# Redesigning a nanobody against a rhodanese-like protein

The target is a rhodanese-like domain-containing protein from a Candidatus Competibacteraceae bacterium.

Target sequence: MSLRKIAIAVGLLLTAVAGAEPVQDIDNTQLQDLIAAGVPVIDVRTAGEWQQTGIIAGSHLMTFFDEQGKYDAQGWLQALQRIAQPDQPVALICATGGRTKAIGQFLNTQVGYQQVYNVGEGIYAWMKAGHEVVPVE

Starting nanobody, numbered sequentially along the chain: DVQLQESGGGLVQAGGSLRLSCAASGSVSSFYAMGWWRQAPGKEREFVARIKNDGDIALADSVKGRFTISIDSAENTLALQMNRLKPEDTAVYYCFALLGRHYWGQGTQVTVSS

Here is the predicted structure of the unmutated complex.
């Protein structure tokens, strides 16, 4: 039941017996490992939010929901595809993990991204743990 | 499922060299990234070096100029050449690979004596 909710329609999952990997919620330690491995990090927050907290160095700044909650999924996806193709890994971060859980599910189930990492507690947990952020330039 | 097996660890005097190897059950050329992390007793695991499938290399500042990472496609291995070793390089070194999921080896001990 829950496995089907997150499984891809492709038969690969049945070949691995387990089916497709769902969007993976990761903690700060896992995010550090993925950044070091060269996985792109997409910060989906608004420009105002970036200015308030700073950003994780090297992250791609790509607002998904504007301040009124509006979005252009196709335009945003076109920008993402220049950074990571559906067969490549990508990590998503927002303030607390809520927006990126929804966006990650969209990428995985509707677009076909196979390796989506959601920073489950967002950038505020990153900062609370004492990890560095840098100013937007 | 990918399995990673490190070799080449051991005891070496400060200033010496070691070469670590990591054998993979899958093709090393098809991984998004492979690399090395290390963990000293009582410390958190730390990044050492990685190489991406496009050839992009990153090294930790503490090892730049001393360590070299490479892929040997013919041997299907990842290597870490460690030169001018210091006692602070003493740690368990873990092979890492990212392909669909991330995978860790069992680790190989490197001990640098003064």
């Amino acid at each position: 039941m829950s496995l089907r909710k997150i499984a891809i329609a492709v038969g690969l999952l049945l070949t691995a017996v387990a089916g497709a990997e769902p969007v993976q919620d990761i903690d700060n330690t896992q995010l550090q490992d993925l950044i070091a491995a060269g996985v792109p990090v997409i910060d989906v927050r608004t420009a105002g939010e970036w200015q308030q907290t700073g950003i994780i160095a090297g992250s791609h700044l790509m607002t998904f929901f504007d301040e009124q909650g509006k979005y252009d999924a196709q335009g945003w996806l076109q920008a993402l595809q220049r950074i990571a193709q559906p067969d490549q890994p990508v990590a998503l971060i927002c303030a607390t993990g809520g927006r990126t859980k929804a966006i990650g599910q969209f990428l995985n189930t509707q677009v076909g991204y196979q390796q989506v990492y959601n920073v489950g507690e967002g950038i505020y947990a990153w900062m609370k743990a004492g990890h560095e952020v840098v100013p937007v330039e | 499922d990918v399995q990673l097996q490190e070799s080449g660890g051991g005891l070496v005097q400060a200033g010496g060299s070691l070469r670590l190897s990591c054998a993979a059950s899958g093709s090393v050329s098809s991984f998004y990234a492979m690399g090395w992390w290390r963990q000293a007793p009582g410390k958190e695991r730390e990044f050492v070096a990685r190489i991406k499938n496009d050839g992009d290399i990153a090294l930790a500042d503490s090892v730049k100029g001393r360590f070299t990472i490479s892929i040997d496609s013919a041997e299907n291995t990842l290597a870490l050449q460690m030169n001018r070793l210091k006692p602070e390089d003493t740690a368990v070194y873990y092979c890492f690979a990212l392909l669909g999921r991330h995978y860790w080896g069992q680790g190989t001990q490197v001990t640098v004596s003064s």

Every structure and outcome here was computed rather than measured.

## L99V

The binder's Leu99, in CDR3, only grazed the target's Gln115. In the L99V variant, binding was predicted to be stronger than in the starting design, making it the running best.

Val99 had no lasting target contact. Nearby, the binder's His102 gained a hydrogen bond and packing with the target's Tyr117, while the binder's Leu98 left the target's Leu34. The benefit may have been indirect, with the β-branched valine shifting the loop.

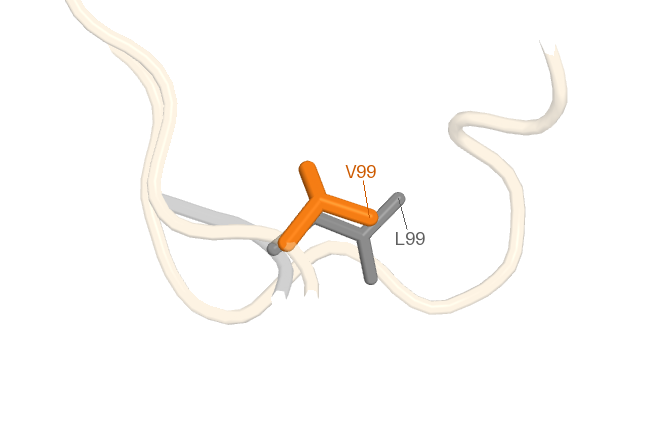
L99V, with the old side chain gray and the new one orange; target residues, blue in the close-ups, are too distant to appear here. Dashes in these pictures mark polar contacts in a single prediction; only those that persist from model to model count as bonds in the text.

## R50L

The binder's Arg50, in CDR2, hydrogen-bonded to the backbone of the target's Ala36 and Ala37 and packed against Ala37. R50L was predicted to impair binding severely.

No reliable pose emerged. Leucine's side chain cannot donate hydrogen bonds, which likely cost the binder its hold on that backbone.

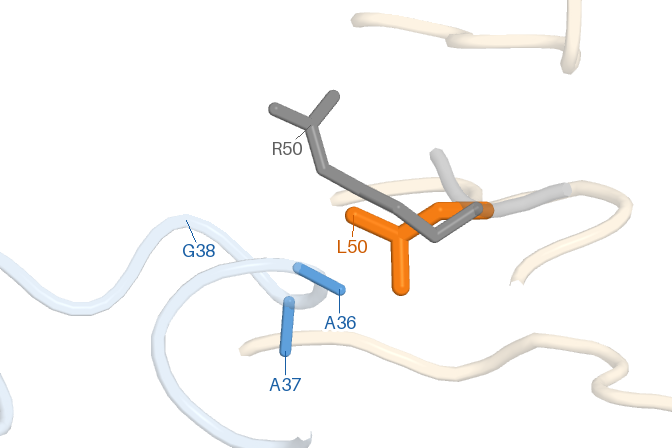
R50L beside the target's Ala36, Ala37 and Gly38.

## R50N

The same arginine, with its bonds to the target's backbone, became asparagine. Carrying R50N, the binder was predicted to bind far more weakly than the running best.

The model could not place it confidently. Asparagine can donate hydrogen bonds but is short and neutral, so the position seemed to need arginine's reach, its charge or both.

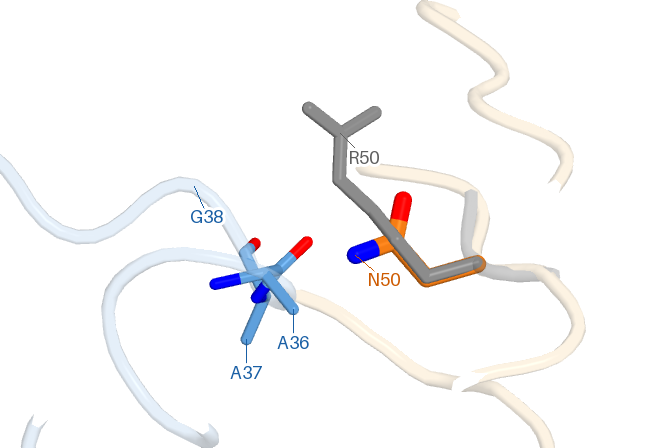
R50N, overlaid on the earlier pose, beside the target's Ala36, Ala37 and Gly38.

## K52P

The binder's Lys52, also in CDR2, brushed the target's Ala37 and Gly38. K52P, compared with the running best, was predicted to reduce affinity sharply.

The binding pose became uncertain. Such faint contacts hardly explained the loss, though proline may have distorted CDR2 near Arg50.

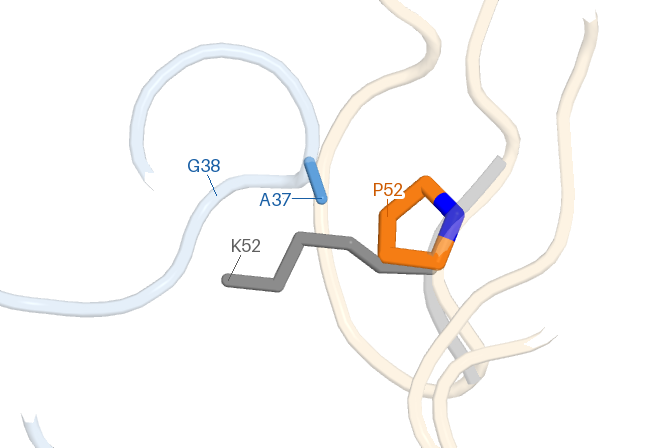
K52P, overlaid on the earlier pose, near the target's Ala37 and Gly38.

## H102P

The binder's His102, in CDR3, hydrogen-bonded to and packed against the target's Tyr117. What H102P produced was tighter predicted binding, and it joined L99V in the running best.

Pro102 only skimmed the target's Leu34 and Tyr117, but the binder's Leu98 regained its packing on Leu34. Meanwhile, the binder's Ala33 left the target's Ala37, and the binder's Arg101 lost a salt bridge to the target's Glu21. Proline restricts the backbone, so a better-set loop may have outweighed these losses.

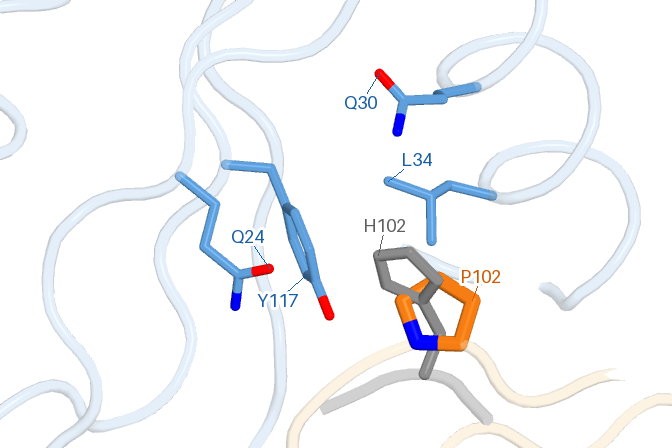
H102P among the target's Gln24, Gln30, Leu34 and Tyr117.

## Y32L

The binder's Tyr32, in CDR1, hydrogen-bonded to the backbone of the target's Gly38 and packed on Val39 and Pro89. In the Y32L variant, predicted binding was much weaker than in the running best.

No dependable pose was found. Leucine is hydrophobic, but it lacks the flat ring and hydroxyl that apparently suited this patch.

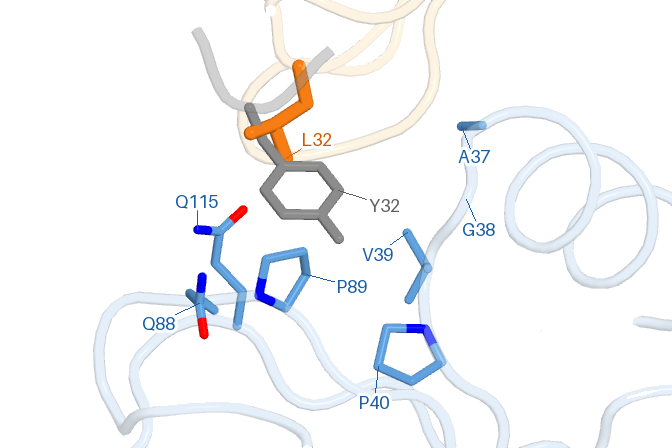
Y32L near target residues including Gly38, Val39 and Pro89.

## L98T

The binder's Leu98, in CDR3, rested against the target's Leu34. L98T was expected to impair binding greatly.

The nanobody adopted a different pose, in which Thr98 had no stable target contact. A shorter, more polar side chain was presumably a poor partner for Leu34.

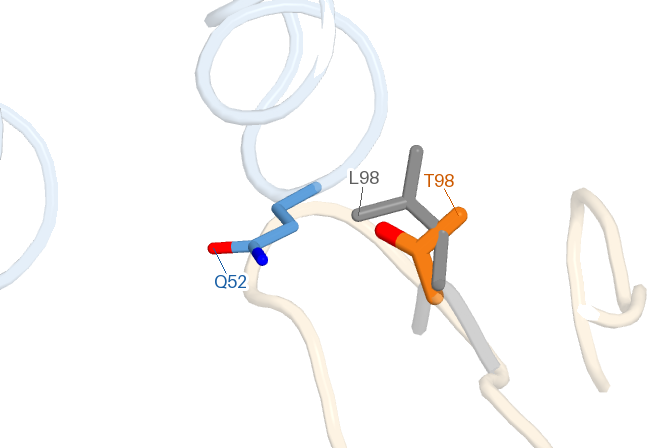
L98T, with the old binder overlaid on the new pose, near the target's Gln52.

## L98V

Next, valine replaced the leucine that met the target's Leu34. Carrying L98V, the binder was expected to fall far below the running best in affinity.

It had no convincing pose. Valine is nonpolar, so threonine's polarity was unlikely to be the whole problem. Both are short and β-branched, and may have been unable to reach Leu34.

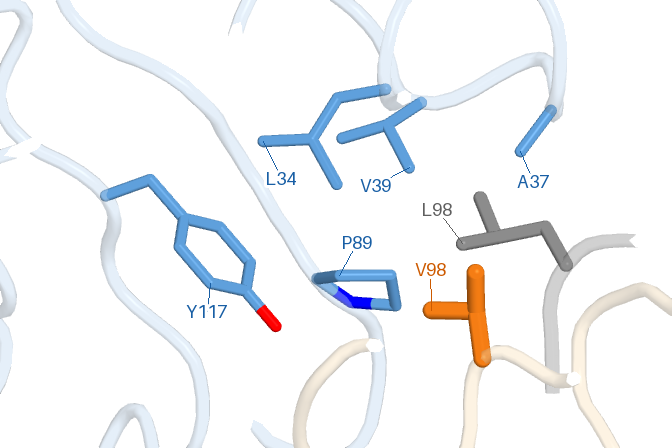
L98V near target residues including Leu34, Ala37 and Val39.

## Y32R

Arginine replaced the binder's Tyr32, which had engaged the target's Gly38, Val39 and Pro89. Y32R, compared with the running best, was predicted to reduce affinity steeply.

The pose was again unresolved. Arginine offers hydrogen bonds, but its flexible, charged side chain likely fitted this nonpolar patch poorly. Neither replacement matched tyrosine's combination of ring and donor.

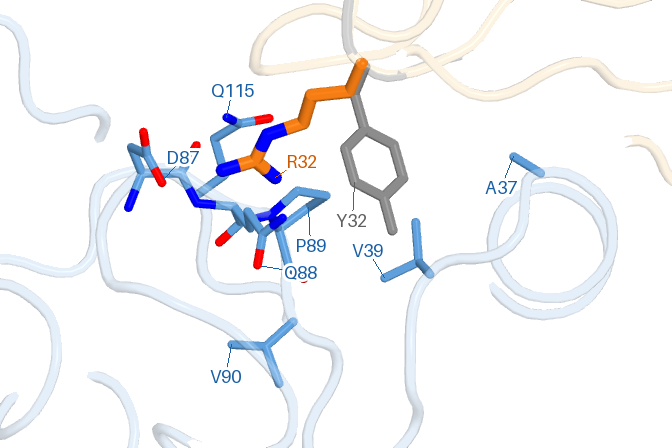
Y32R, overlaid on the earlier pose, near target residues including Val39, Asp87 and Pro89.

## L98M

Methionine took the place of the binder's Leu98, the partner of the target's Leu34. What L98M produced was much weaker predicted binding.

Met98 packed on the target's Leu34, Ala37 and Pro89. The binder's Ala33 regained the target's Ala37, and the backbone of the binder's Gly100 bonded to the target's Tyr117. However, the framework's Trp37 lost its hydrogen bond to the target's Asp33 and its packing on Asp33 and Ala37. The longer side chain may have eased the framework off the target's helix, suggesting that leucine's exact shape mattered.

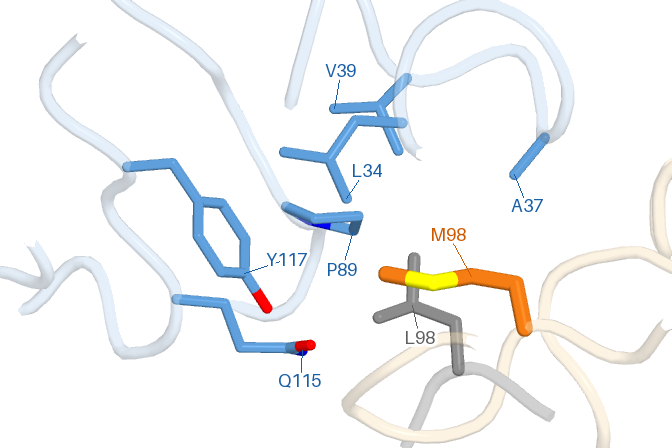
L98M among target residues including Leu34, Ala37 and Pro89.

## F96L

The binder's Phe96, at the base of CDR3, packed on the target's Ala37. In the F96L variant, modelled binding was far weaker than in the running best.

Leu96 kept no consistent target contact, although the backbone of the binder's Gly100 gained a hydrogen bond to the target's Tyr117. Alanine protrudes very little, so reaching it probably took the larger aromatic ring.

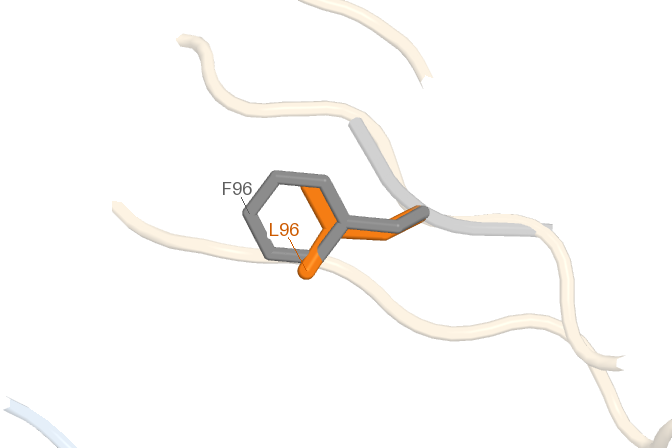
F96L, with the old binder overlaid on the new pose and no target residue close enough to show.

## G100R

The binder's Gly100, in CDR3, made a backbone hydrogen bond to the target's Gln115. G100R was predicted to improve binding, and was carried forward with L99V/H102P.

Arg100 hydrogen-bonded to the backbone of the target's Gly19, while the backbone of the binder's Val99 took over the bond to Gln115. The likely advantage was that a long donor side chain reached a new loop without sacrificing the old attachment.

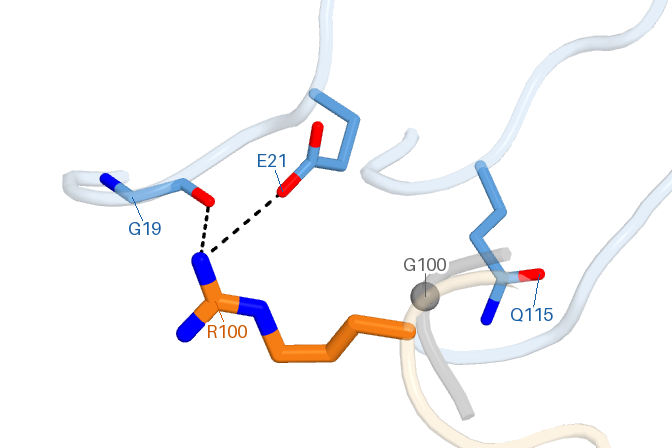
G100R near the target's Gly19, Glu21 and Gln115.

## R101F

The binder's Arg101, in CDR3, lightly touched the target's Gln24, Gln115 and Tyr117. Carrying R101F, the binder was predicted to be greatly impaired relative to the running best.

Phe101 packed on the target's Gln24, so the contacts did not explain the drop. A positive charge may simply have suited this polar area, near the target's Glu21, better than a hydrophobic ring.

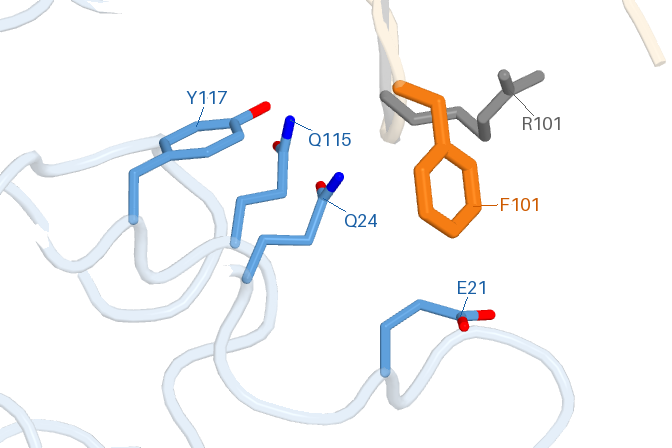
R101F near the target's Glu21, Gln24, Gln115 and Tyr117.

## K52Y

Tyrosine replaced the binder's Lys52, which sat at the fringe of the target's Ala37 and Gly38. K52Y, compared with the running best, was predicted to reduce affinity markedly.

As with proline, no trustworthy pose resulted. Both replacements removed a flexible, positively charged side chain, which may have mattered, but the contacts left the cause unclear.

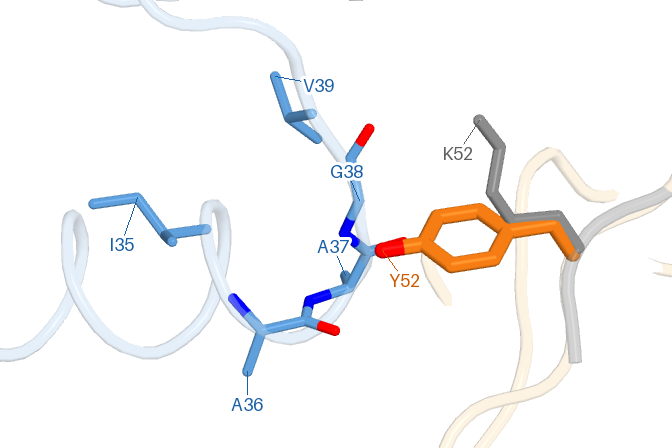
K52Y, overlaid on the earlier pose, beside the target's Ile35 through Val39.

## P102I

The binder's Pro102 made only glancing contact with the target's Tyr117. What P102I produced was weaker predicted binding than in the running best.

Ile102 packed on the target's Asp33 and Leu34. The binder's Leu98 gained the target's Ala37, and the backbone of the binder's Arg100 bonded to the target's Tyr117. Yet the framework's Trp37 lost its hydrogen bond and packing with Asp33. As with L98M, new CDR3 packing seemed to come at the framework's expense.

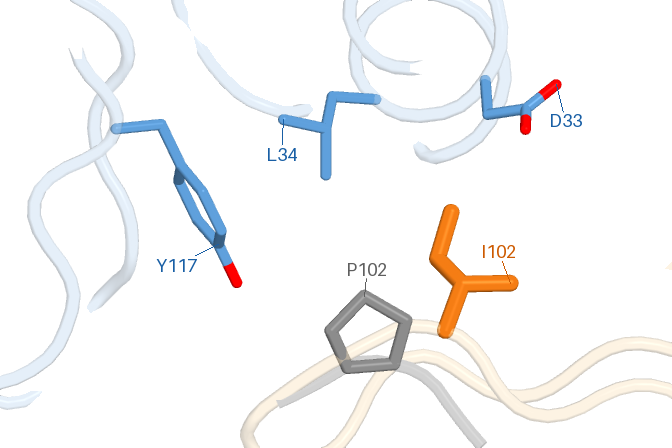
P102I near the target's Asp33, Leu34 and Tyr117.

## What this target wants from a binder

The best design overall was L99V/G100R/H102P. It had a confidently modelled interface and was predicted to bind far better than the starting nanobody.

Final sequence: DVQLQESGGGLVQAGGSLRLSCAASGSVSSFYAMGWWRQAPGKEREFVARIKNDGDIALADSVKGRFTISIDSAENTLALQMNRLKPEDTAVYYCFALVRRPYWGQGTQVTVSS

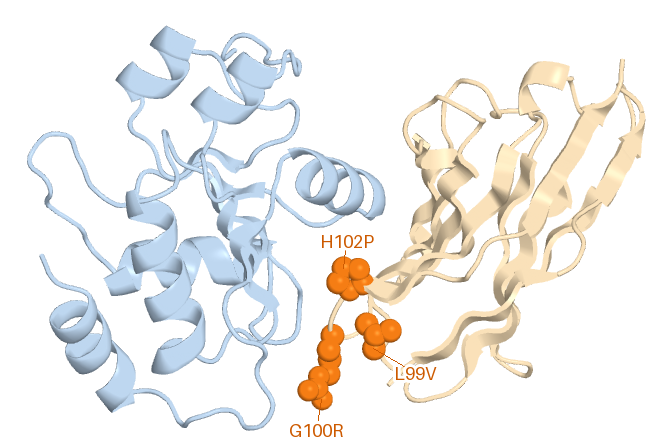
The final complex, with the target pale blue, the binder pale orange and the replaced side chains as orange spheres.

The predictions favored a firm hold on the target's helix from Asp33 to Ala37. In the binder's framework, Trp37 hydrogen-bonded to Asp33 and packed along the helix, Arg45 formed a salt bridge with Asp33, Phe47 covered Ala36, and Trp104 packed on Asp33. These binder positions were never varied, but both variants noted as losing Trp37's grip on Asp33 had weaker predicted binding.

In the binder's loops, the predictions favored close matches: arginine at 50 to reach the backbone of the target's Ala36 and Ala37, tyrosine at 32 for Gly38 and Pro89, an aromatic ring at 96 for Ala37, and leucine at 98 for Leu34. They also favored keeping the binder's Lys52 and Arg101, despite their sparse contacts.

The predicted gains all lay in CDR3: valine at 99 and proline at 102, probably for loop shape, and arginine at 100 to reach the target's Gly19. The predictions argued against shortening the anchoring side chains, removing their hydrogen-bond donors, or adding hydrophobic packing that loosens the framework's hold on the helix.